Scientist: An isoleucine on a strand of the target sits amid several binder side chains. The target is an AbiEi antitoxin, a type IV toxin-antitoxin transcriptional regulator from Campylobacterales: MRELERALDAYPSRIIEHATLSSILENLAYRRINDKIVQLKNKNILTPLKSGLYVYNPLYSNALLSKEIIANILLGHSYVSLNFALWFHGLIPESVYEIISISAKRSKSFDTPYGVFSYIQIKKELFDIGLEIKTSKSSNFIIAGKEKALCDKVYFTKDIDLRSQKVMREFLEDDLRIDIDEFENCDIKIFEAYAKVSKSKKIEVLTKVIKGLSR

The starting design is a 63-residue minibinder with two helices: QSEREREELKEQLERLMDMYDLRIEIYKKNSKRGNTSISPEQFKALLAEFRANIEHTKELLEQ

Colleague: That is the target's I133, which meets R23 and I26 from the binder's first helix and F43 from its second. All structures and outcomes here are computed, not measured.

Scientist: Should I to V at position 38, with L to I at position 46, bind worse than the start?

Colleague: No, it is predicted to bind better and becomes the working design. In the loop, I38 only grazes the target, while V38 packs on its I133 and K134, and neighboring S37 gains a hydrogen bond to that strand. In the second helix, I46 packs on the target's N140 but gives up leucine's backbone bond there. The loop may sit more snugly, though neither change can be credited alone.

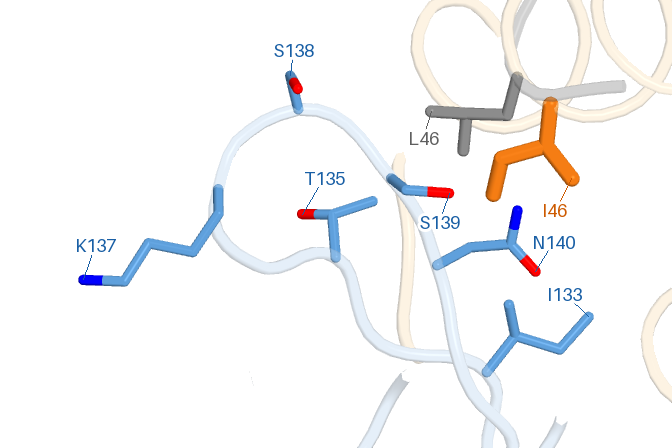
L to I at position 46 near the target's T135 and N140, with the old side chain gray, the new orange and target residues blue. Dashes in these pictures mark polar contacts in a single prediction; only those that persist from model to model count as bonds in the text.

Scientist: If I order L to F at position 22, should I expect better or worse binding?

Colleague: Neither; the prediction is about the same, so leucine stays. Both pack on the target's H77, F127 and I142, and the ring also reaches L131. This largely hydrophobic patch seems to accept either.

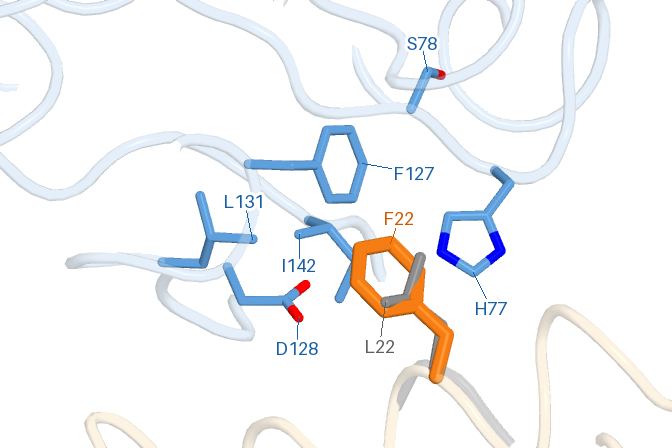
L to F at position 22 beside the target's H77, F127, L131 and I142.

Scientist: Would you keep D to L at position 18 with I to L at position 26?

Colleague: Drop it; predicted binding suffers. L26 retains isoleucine's contacts with the target's L131, I133 and I142, but L18 loses aspartate's packing and hydrogen bond with the target's H77. Either that loss or leucine's different shape at 26 could be responsible.

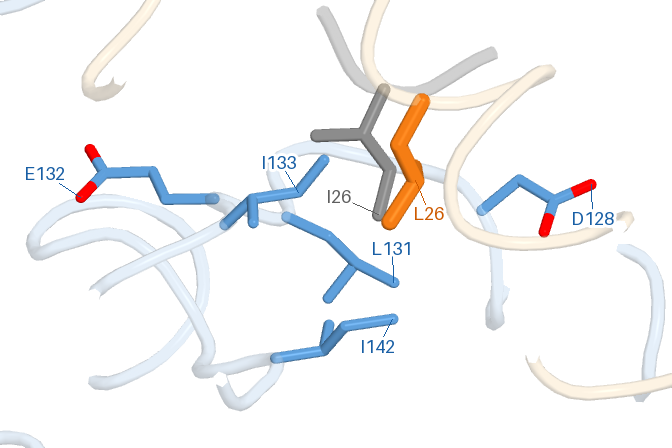
I to L at position 26 near the target's L131, I133 and I142.

Scientist: How would S to Q at position 37 and V to Y at position 38 affect the interaction?

Colleague: They are expected to weaken it greatly, with no reliable placement of the binder. The original small residues lie against the target's E132 to K134, so bulkier ones may crowd the strand, but their contacts are unknown.

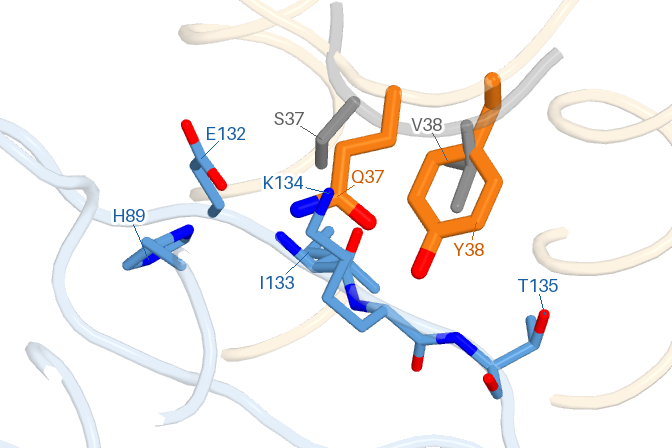
S to Q at position 37 and V to Y at position 38, overlaid on the earlier pose near the target's E132 to T135.

Scientist: Should R to F at position 23 with Y to E at position 27 bind worse?

Colleague: Yes, far worse, by prediction. F23 still packs on the target's I133 and I142 but cannot make arginine's hydrogen bonds to its N72 and N140. E27 loses tyrosine's faint contact with I133. I suspect the missing bonds, though the changes come together.

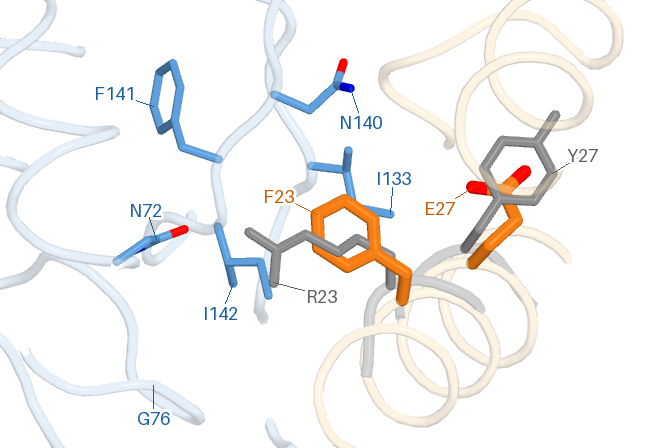
R to F at position 23 and Y to E at position 27 near the target's N72, I133 and N140.

Scientist: Is E to P at position 49 predicted to be better or worse?

Colleague: About the same, so it isn't adopted. Glutamate's packing on the target's P12 and hydrogen bond to its S139 vanish, suggesting they are dispensable, though binder R15 gains packing elsewhere.

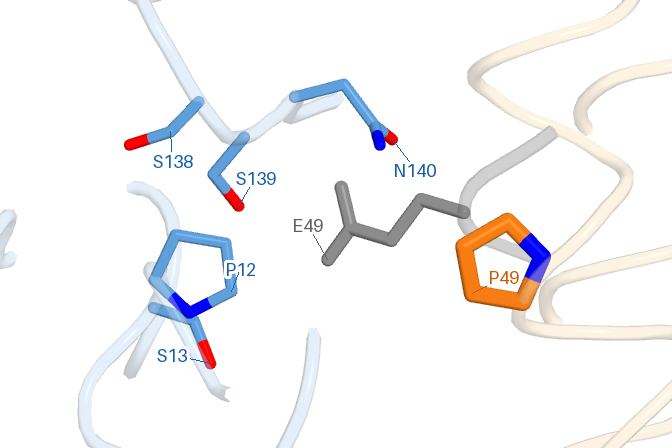
E to P at position 49 near the target's P12 and S139.

Scientist: Keep or drop L to R at position 22 with R to Q at position 23?

Colleague: Drop it; modelled binding falls sharply. R22 holds leucine's contacts and bonds to the backbone of the target's S78, but puts charge in a greasy patch. The shorter Q23 no longer bonds to the target's N72 and N140. Either could be costly.

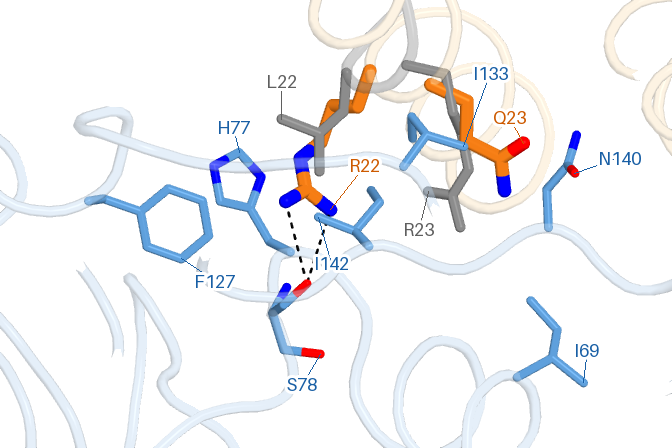
L to R at position 22 and R to Q at position 23 near the target's H77, S78, F127 and N140.

Scientist: What would F to Y at position 43 do?

Colleague: Predicted binding hardly moves, so phenylalanine stays. Tyrosine loses steady contact with the target's I133, which suggests this packing is secondary.

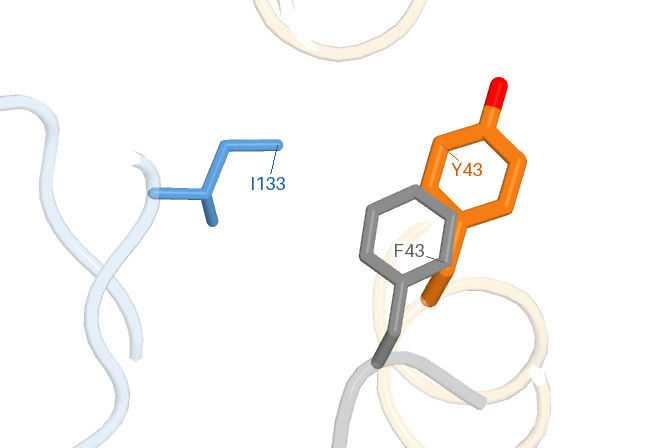
F to Y at position 43 beside the target's I133.

Scientist: Should N to R at position 30 bind worse?

Colleague: Yes, it is predicted to be far worse. Arginine keeps asparagine's hydrogen bond to the backbone of the target's L131 and even adds a salt bridge to its E132. Elsewhere, binder R33, E49 and H56 lose contacts. The longer side chain may shift the binder, but the local contacts don't explain the drop.

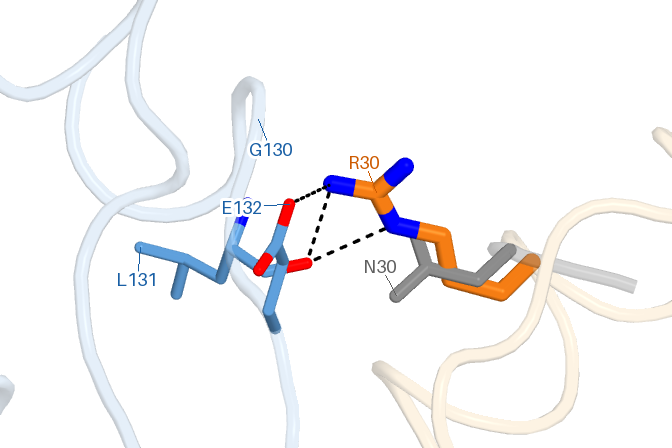
N to R at position 30 beside the target's L131 and E132.

Scientist: If I order R to Y at position 33 with E to T at position 49, better or worse?

Colleague: Much worse, in the prediction. Neither new residue holds steady contact. Position 33 loses its salt bridge to the target's D187 and packing on I190. Since proline is tolerated at 49, losing arginine is the likelier cause.

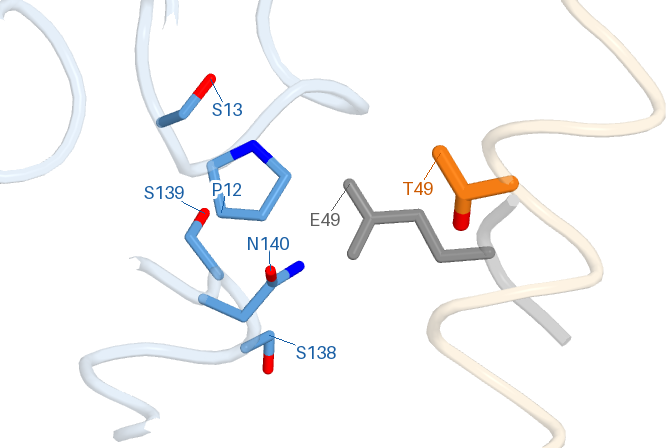
E to T at position 49 near the target's P12 and S139.

Scientist: Would you keep R to M at position 15 with V to Y at position 38?

Colleague: No, computed binding declines. Neutral methionine loses the salt bridge to the target's E17. Y38 bonds to the backbone of the target's I133, but binder S37 loses its own bond there. Tyrosine may be displacing its neighbor, though both changes remain suspects.

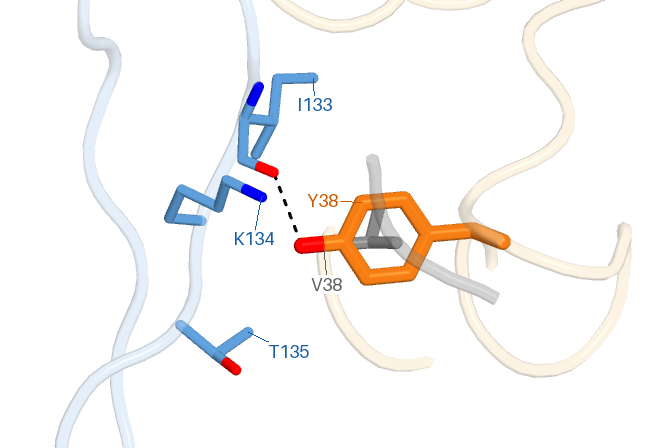
V to Y at position 38 beside the target's I133 and K134.

Scientist: How would R to S at position 23 with E to R at position 49 affect things?

Colleague: They should weaken predicted binding severely. Serine loses the bonds to the target's N72 and N140 and only brushes I133 and I142. R49 skims the target's S139 without glutamate's bond. Again a large drop accompanies losing R23, though never as a lone change.

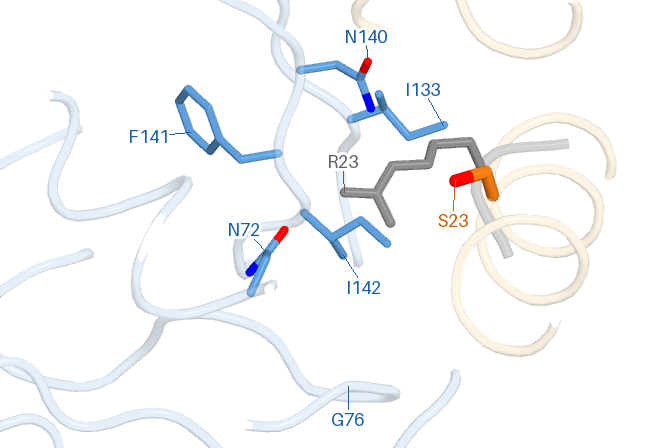
R to S at position 23 near the target's N72, I133, N140 and I142.

Scientist: Should E to M at position 8 with Y to F at position 27 bind worse?

Colleague: No, the prediction is about level, so the working design stands. M8 packs on the target's H18 and G52, more than glutamate manages, and F27 grazes its I133 as tyrosine does. Lost contacts from binder Q12, D18 and L22 may offset the gain.

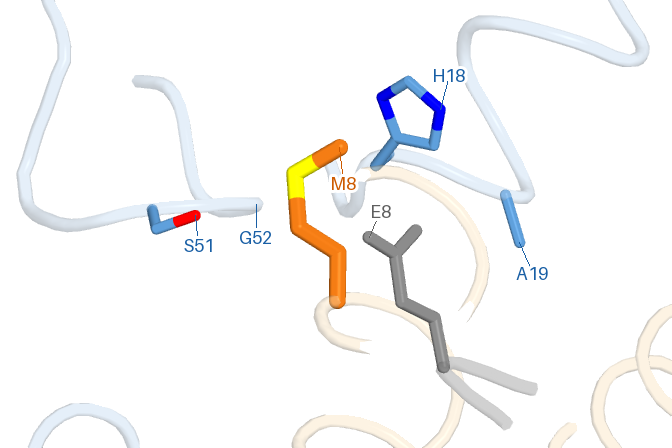
E to M at position 8 near the target's H18 and G52.

Scientist: Is E to R at position 5 expected to bind better or worse?

Colleague: Better; predicted binding improves, and this becomes the working design. Early in the first helix, glutamate has no steady contact. Arginine packs on the target's A19 and S22 and forms a salt bridge with its E26, while binder H56 and L60 gain packing nearby. A long, positive side chain seems to suit this acidic spot.

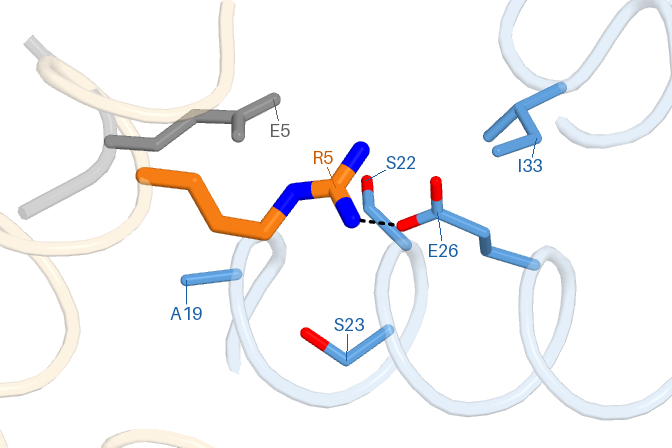
E to R at position 5 beside the target's A19, S22 and E26.

Scientist: Keep or drop I to L at position 46 with N to P at position 53?

Colleague: Drop it; expected binding weakens. Leucine still touches the target's N140 but loses its T135. P53 packs on the target's Y11 as asparagine does, yet may strain the second helix. The two effects can't be separated.

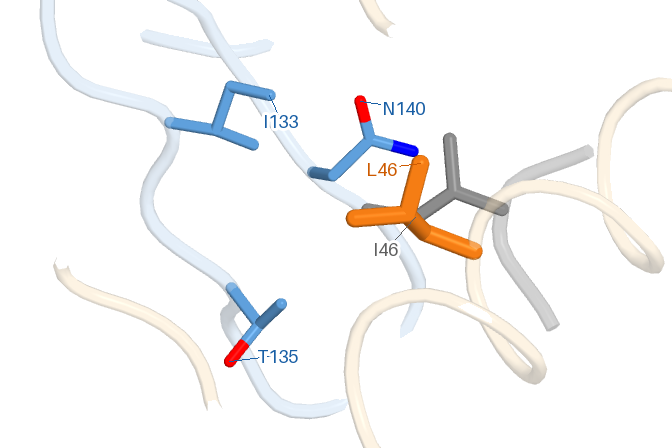
I to L at position 46 near the target's T135 and N140.

Scientist: How would K to R at position 29 with S to N at position 37 alter the interaction?

Colleague: Little, by prediction, so neither is adopted. R29 trades a bond to the backbone of the target's D128 for a salt bridge with that residue. N37 still packs on the target's E132 but loses the bond to I133. Gain and loss may cancel.

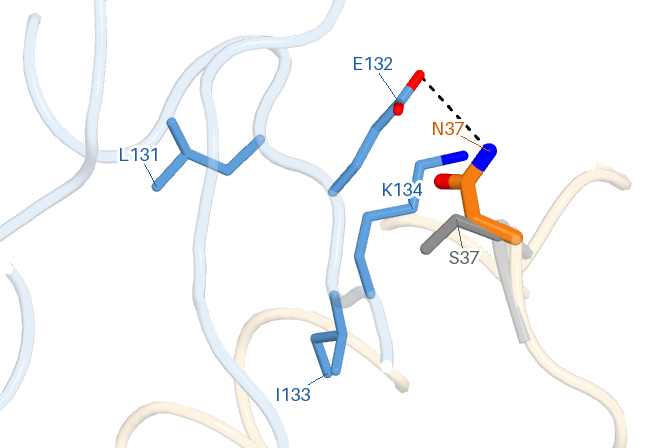
S to N at position 37 near the target's E132 and I133.

Scientist: Which design comes out best?

Colleague: The one with E to R at position 5, I to V at position 38 and L to I at position 46. It is predicted to bind far better than the start, with a confidently modelled interface: QSERRREELKEQLERLMDMYDLRIEIYKKNSKRGNTSVSPEQFKAILAEFRANIEHTKELLEQ

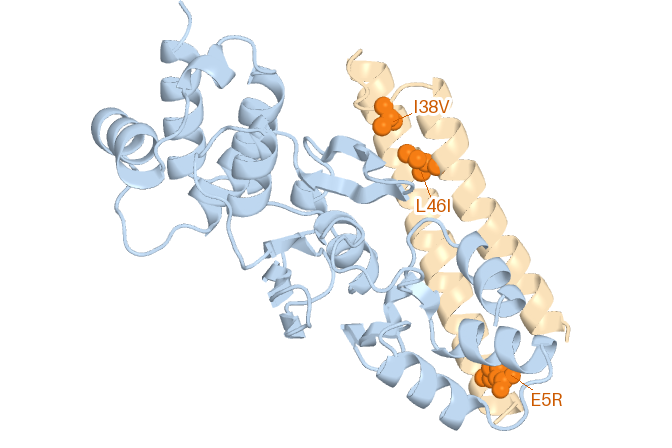
The final complex, with the target pale blue, the binder pale orange and side chains differing from the start as orange spheres.

Scientist: So what does this target want?

Colleague: The predictions favor a hydrophobic center, with binder L22, or phenylalanine there, and I26 covering the target's F127, L131, I133 and I142. Beside them, R23 packs with its long stem and bonds to the target's N72 and N140. Binder R5, R15 and R33 pair with the target's E26, E17 and D187, though only R5's benefit is isolated. Compact N30, S37 and V38 follow the target's strand, with I46 nearby.

The predictions argue against arginine at 30 and, less certainly because the changes are paired, against replacing R23, charge at 22, tyrosine at 38 and proline at 53. Positions 43 and 49 look more forgiving. An added salt bridge alone is no promise of better predicted binding.